Designing a minibinder against an F5/8 type C domain

The target is an F5/8 type C domain-containing protein from the rotifer Brachionus calyciflorus, possibly just one domain of it. Its sequence is: MSDTPLAELDAIVSIAISNDENHPASNVIDGKDTTMWMTTGLLPQSLTISFPKVVEIKQILITSCKVRNLIIERSIKSHPTDFETCAEKSYKDENKKLQVGQYDLGKGVEARHLKFIISEAYDSFIAVQHIKCVFAKGSR

The site consists mostly of loops, where hydrophobic side chains lie among polar and charged ones. A 91-residue minibinder covers it mainly with its first and fourth helices, and starts from this sequence: SEEEKLEALHKEVVYLVSKVGLRAFKGGDVEEFPKSLLSSKELFQEIKSEALEFMKKNGVKLSEKKLEKMIRKEMELFAKKFREMMKVFQQ

Modelled complex:
Amino acid sequence: MSDTPLAELDAIVSIAISNDENHPASNVIDGKDTTMWMTTGLLPQSLTISFPKVVEIKQILITSCKVRNLIIERSIKSHPTDFETCAEKSYKDENKKLQVGQYDLGKGVEARHLKFIISEAYDSFIAVQHIKCVFAKGSR
Amino acid sequence: SEEEKLEALHKEVVYLVSKVGLRAFKGGDVEEFPKSLLSSKELFQEIKSEALEFMKKNGVKLSEKKLEKMIRKEMELFAKKFREMMKVFQQ
């Protein structure tokens, strides 16, 4: 339920502010540990993940490097508009370890689109390996 | 101020090095990438050309020799940081 790559659930990265051909934003939903989204420290950097229908999300898990602050917004609109902030986390600089961000969303947050905004970084470039979701069971 | 202009140039050089360096890594051998990056006259000249344009546009005064030293230092730092980051993902 929770560990399936988002790409296998028909989610897509519908928008990315920057998209290096060798390290594209779609890598965050492919379930592969060897791929990642990489971008420069020209902040803010963001990506939007869109689902084929409104889902209810209880937890989001993100693995990354050199992220200092990350904001998650959600939208239930058919188009990726009218976003509302639903989570925000400050990270420590894990110089030789992956950062693991766990976002507990309580009883659940409805979303058709999730926007991930990197607002601050510890270095001139950052990487995001995975974005994974835990969905509410029987909430559809 | 002149000090603010030099700091702005330094930040731009850091940005340019990161942009060019990330673009240049096409996967493959993480251990060989620092050597190929640091030996590339083409990438160095691309960074220098863009930094010179930034200097002209923003009225920054720095000798070409000092600019080249700044670029090489930042390329070395980027190569080190990139290798460290890739090792984290390859644990």

Each design makes one or more swaps in the best binder so far, called the parent. All structures and outcomes here are computed predictions, and none has been tested in the lab.

The first design combines S18I in helix 1 with V88L in helix 4. Ser18 hydrogen-bonds to target Ser124, while Val88 rests against target Cys65, Lys96, Lys97 and Leu98. The predicted effect on affinity is beneficial, and both swaps are kept. Ile18 nestles against target Thr40, Ser124 and Phe125, and Leu88 keeps the valine's partners except Cys65. Burying more hydrophobic surface may outweigh the lost hydrogen bonding, though neither swap can be credited alone.

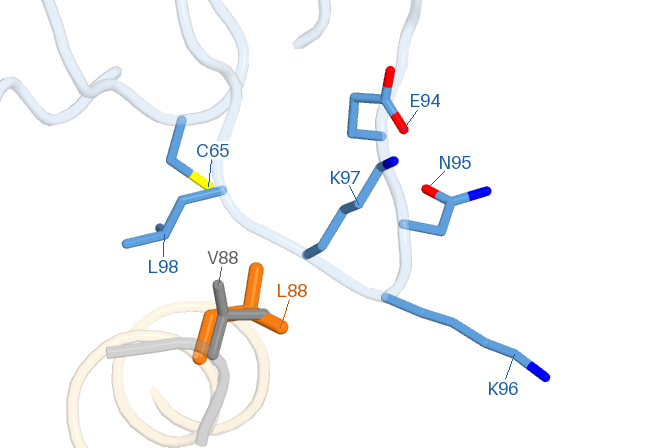
V88L near target Cys65, Lys96, Lys97 and Leu98, with the old side chain gray, the new one orange and target residues blue. These views use one predicted model apiece and draw its polar contacts as dashes; the text counts only contacts that most of the models share.

Next come K19A and R23A in helix 1. Lys19 grazes target Asp20, and Arg23 bonds through its backbone to target Asn22. With these swaps, the binder is predicted to grip worse, so the parent stays. Both contacts survive, although binder Met86 leaves target Met38. The local contacts don't explain the drop, but removing positive charge near an acidic target loop could contribute.

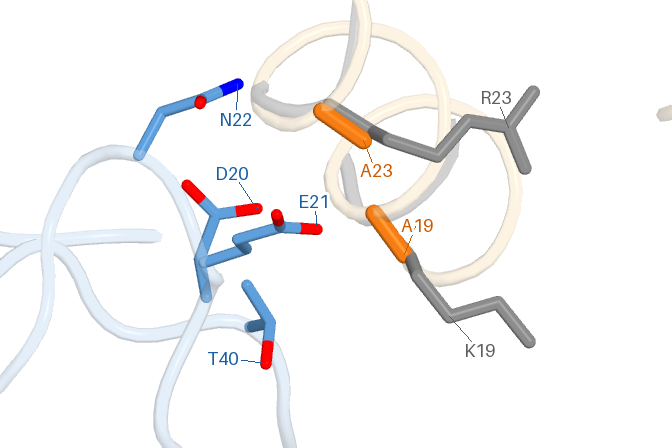
K19A and R23A beside target Asp20, Glu21, Asn22 and Thr40.

F25S, in the loop after helix 1, is paired with F78W in helix 4. The backbone of Phe25 bonds to target Asn22, and Phe78 leans on target Phe125. Computed against the parent, the outcome is strongly negative for binding, and the pair is dropped. Ser25 bonds to target His23 instead, while Trp78 still meets Phe125. The bigger ring may fit poorly, or the lost backbone bond may matter.

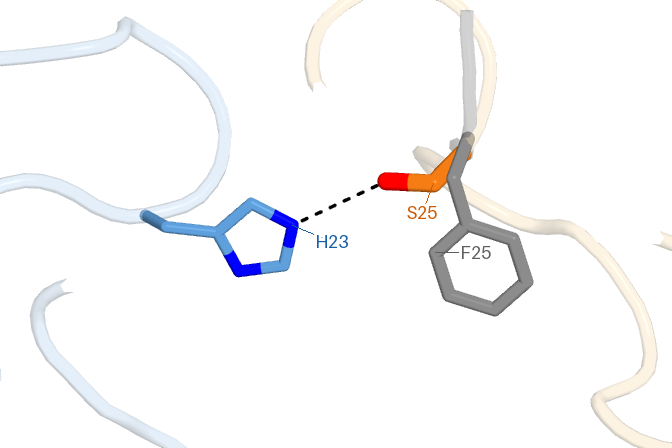
F25S next to target His23.

F82L and F89A shrink two aromatics on helix 4. Phe82 touches target Met38 and Phe125, and Phe89 sits among target Met36, Cys65, Leu98, Ala127 and Gln129. In the modelled complex, this is an affinity-reducing change, and it is not kept. Leu82 retains only Phe125 and Ala89 only Met36, which suggests that the smaller side chains leave hydrophobic surface uncovered.

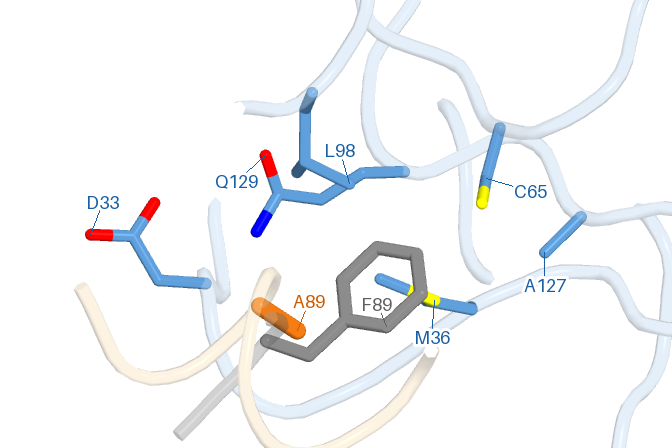
F89A among target Met36, Cys65, Leu98, Ala127 and Gln129.

L22F changes a helix 1 leucine that contacts target Met38 and bonds through its backbone to target Asn22. The expected effect on affinity is detrimental, so leucine stays. Phe22 keeps those contacts and adds target Asp20, Thr39 and Phe125, while binder Tyr15 loses target Gly41. The ring may be crowding the helix out of position: touching more need not mean fitting better.

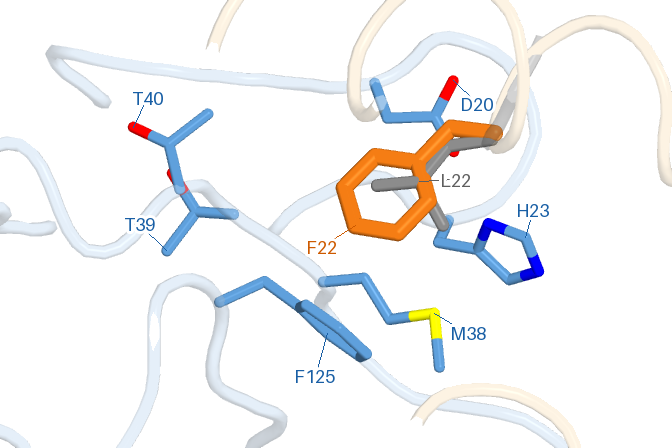
L22F with target Asp20, Met38, Thr39 and Phe125.

M86S and L88M both fall on helix 4. Met86 lies against target Met36 and Met38, and Leu88 against target Lys96, Lys97 and Leu98. With this pair, the binder is predicted to grip far worse, and the parent stands. No reliable bound arrangement emerges, so there are no new contacts to read. A small polar serine may be a poor partner for two methionines, but the swaps cannot be separated.

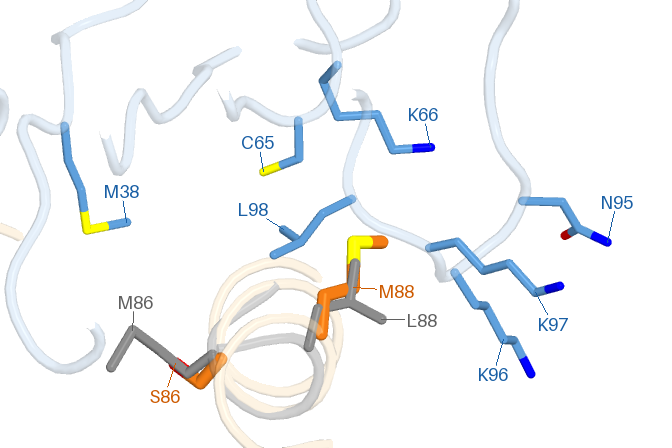
M86S and L88M with target Met38, Lys96, Lys97 and Leu98.

F25D puts an acid in the binder's loop, where Phe25 offers only its backbone bond to target Asn22. Compared with the parent, the computed outcome is strongly positive for binding, and this design becomes the parent. Asp25 keeps that bond and also presses against target His23 and hydrogen-bonds to it. Next door, binder Lys26 gains a salt bridge to target Glu21. A short carboxylate probably suits this polar edge better than an oily ring. Serine also reached His23, but it lost the Asn22 bond and came with F78W.

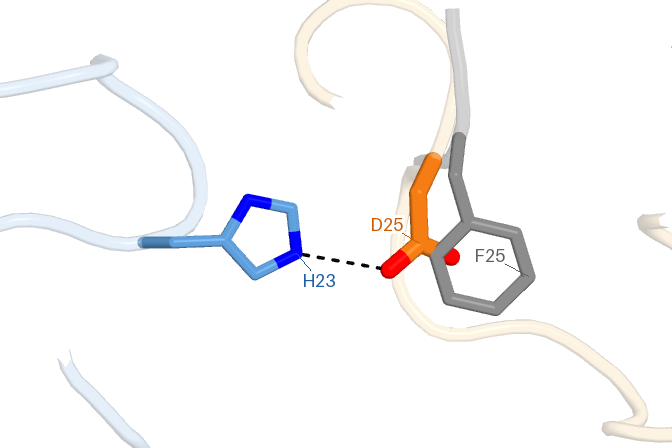
F25D next to target His23.

Y15W and K19E return to helix 1. Tyr15 contacts target Gly41, Leu42 and Ser124, while Lys19 brushes target Asp20 and Thr40. In the complex, the pair is predicted to reduce affinity sharply, and it is discarded. Trp15 holds only Gly41, and binder Lys26 loses its salt bridge. Tryptophan may not fit the tyrosine's place, and Glu19, though still peripheral, may repel Asp20.

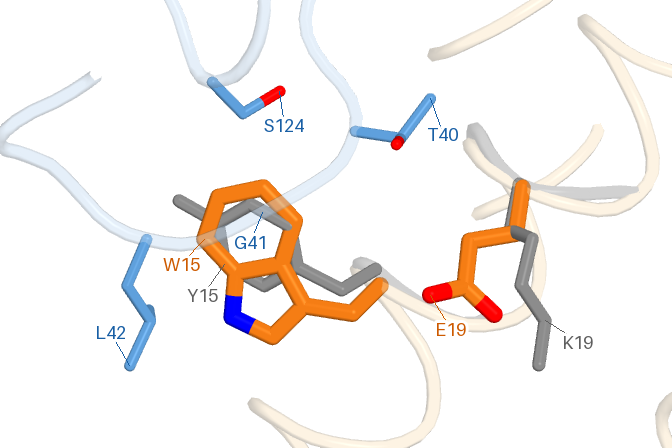
Y15W and K19E with target Thr40, Gly41, Leu42 and Ser124.

L22K and M85Q make a hydrophobic position polar on each contact helix. Leu22 rests on target His23 and Met38, and Met85 on target Cys65, Phe125 and Ala127. The predicted effect on affinity is severely detrimental, so neither is kept. Yet Lys22 forms a salt bridge with target Asp20 and hydrogen bonds to target Met38, Thr39 and Thr40, while Gln85 bonds to target Asp123 and the Phe125 backbone. Polar groups must shed water to enter an interface, and these bonds probably fail to repay that cost.

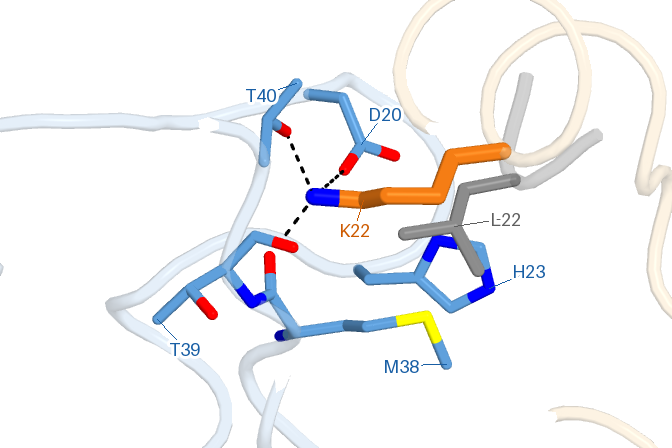
L22K with target Asp20, His23, Met38, Thr39 and Thr40.

I18F comes with D25H. Ile18 touches target Thr40, Ser124 and Phe125, and Asp25 engages target Asn22 and His23. With these swaps, the modelled grip is far worse, and the parent stays. His25 keeps the same partners and Phe18 adds target Thr39, but binder Tyr15 loses some packing and binder Leu22 its backbone bond. The ring may displace helix 1, or position 25 may need its negative charge.

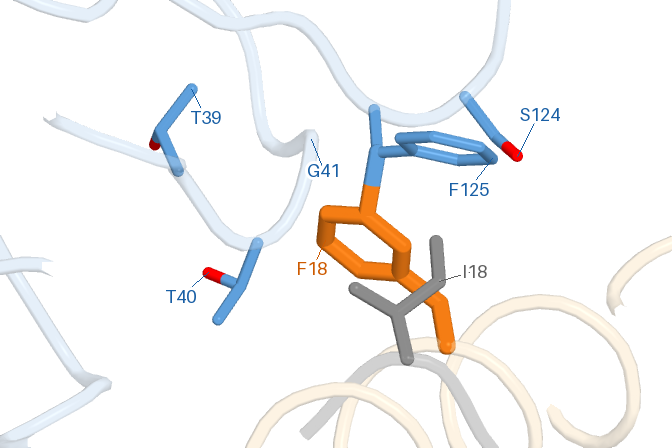
I18F with target Thr39, Thr40, Ser124 and Phe125.

I18E alone replaces the isoleucine lying against target Thr40, Ser124 and Phe125. Computed against the parent, the result is strongly negative for binding, so isoleucine remains. Glu18 reaches the same residues and even hydrogen-bonds to Ser124, but binder Tyr15 and Leu22 again lose contacts. Burying a charge beside the Phe125 ring is the likely penalty.

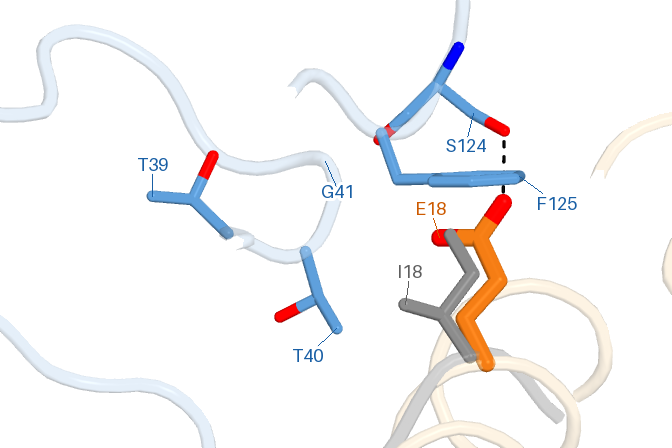
I18E with target Thr40, Ser124 and Phe125.

L88Y and F89S alter the end of helix 4. Leu88 meets target Lys96, Lys97 and Leu98, and Phe89 meets target Met36, Leu98, Ala127 and Gln129. For the modelled complex, this is a strongly affinity-reducing change, and it is set aside. Neither new residue reaches Leu98, and Ser89 has only Met36 and a backbone bond to Gln129. Losing the phenylalanine's broad packing is a plausible cause, though Tyr88 may contribute.

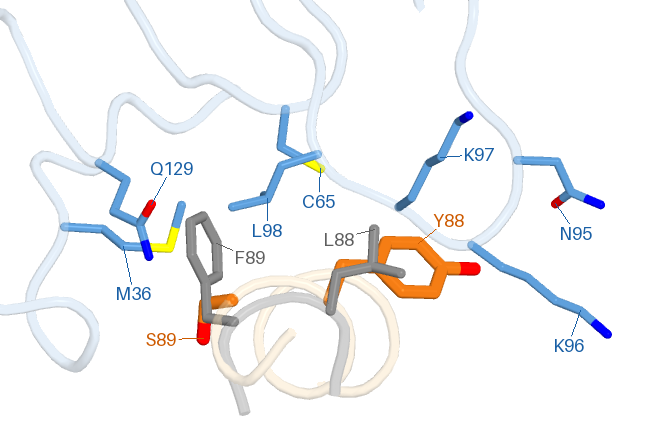
L88Y and F89S with target Met36, Lys96, Lys97, Leu98 and Gln129.

E3K reverses a charge early in helix 1, where Glu3 has no lasting contact with the target. Essentially no effect on affinity is expected, and the parent is retained. Lys3 makes no lasting contact either, so its charge probably sits too far away to matter.

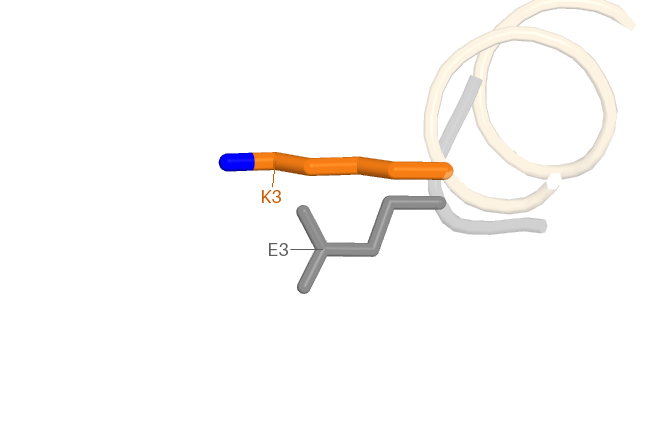
E3K, with no target residue close enough to draw.

F82I is now paired with F89S. Phe82 leans on target Met38, and Phe89 spans target Met36, Leu98, Ala127 and Gln129. With both swaps, the binder is predicted to hold on far less well, and they are dropped. Ile82 touches Met38 and target Phe125, but Ser89 keeps only Met36, which binder Met86 now loses. The contacts point toward position 89, without isolating it.

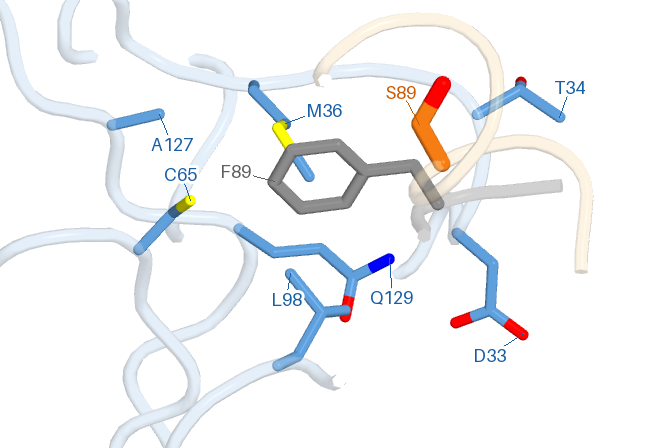
F89S among target Met36, Leu98, Ala127 and Gln129.

L22F reappears alongside F89N. Leu22 lies on target His23 and Met38, while Phe89 covers the patch around target Met36 and Leu98. Relative to the parent, the computed outcome is strongly negative for binding, so neither carries forward. The binder cannot be placed on the target with confidence. L22F was already unfavorable alone, and a polar asparagine on that patch probably adds to the damage.

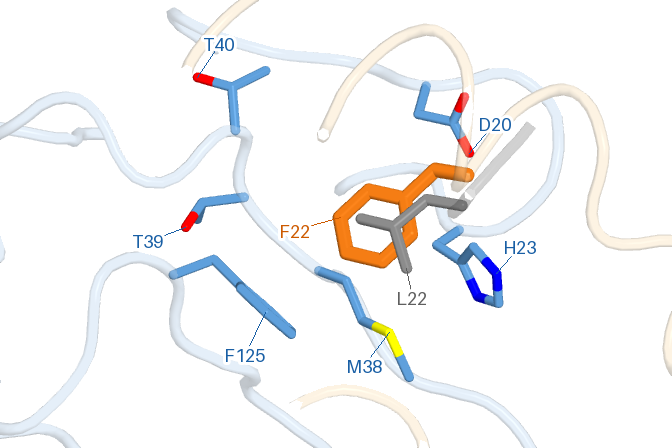
L22F with target Asp20, His23, Met38 and Phe125.

L88I moves the branch point of the side chain touching target Lys96, Lys97 and Leu98. In the complex, this is predicted to be an affinity-neutral change, and Leu88 stays. Ile88 keeps those neighbors and adds target Cys65, suggesting that either shape can cover this surface.

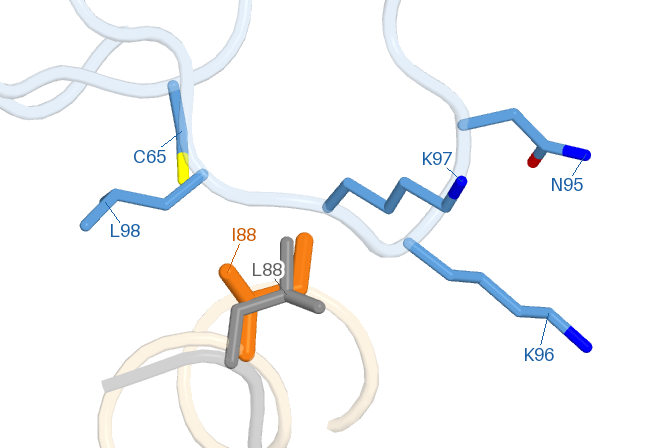
L88I with target Cys65, Lys96, Lys97 and Leu98.

The best design carries S18I, F25D and V88L. Its interface is modelled with confidence, and it is predicted to bind far better than the start. Its sequence is: SEEEKLEALHKEVVYLVIKVGLRADKGGDVEEFPKSLLSSKELFQEIKSEALEFMKKNGVKLSEKKLEKMIRKEMELFAKKFREMMKLFQQ

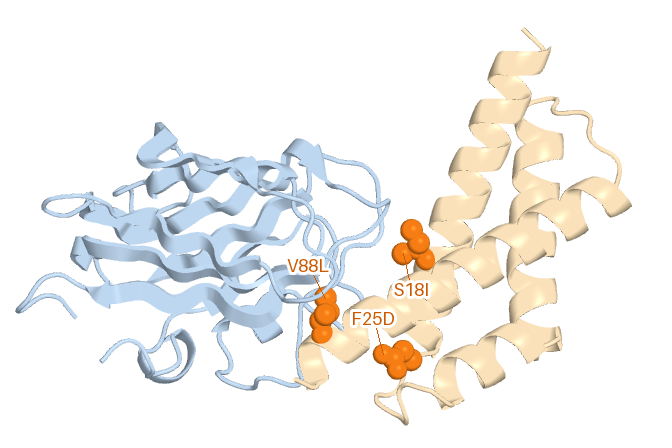
The final complex, with the target pale blue, the binder pale orange and the S18I, F25D and V88L side chains as orange spheres.

Against this target, the predictions favor a hydrophobic center with a polar edge. On binder helix 1, that means medium-sized aliphatic side chains at 18 and 22, with Tyr15 alongside. On helix 4, it means keeping Phe78, Phe82, Met85, Met86 and Phe89 over the surface around target Met36, Met38, Leu98 and Phe125, although these were only changed in paired swaps. Position 88 takes leucine or isoleucine. At the edge, the clearest single gain is binder Asp25 facing target His23, while binder Lys26 and Lys81 pair with target Glu21 and Asp123.

The predictions disfavor a charge at 18 and an aromatic ring at 22. Paired swaps also caution against enlarging the other contact residues, making the center small or polar, and removing positive charge near target Asp20. Extra hydrogen bonds in the center appear to be a poor substitute for a hydrophobic side chain that fits.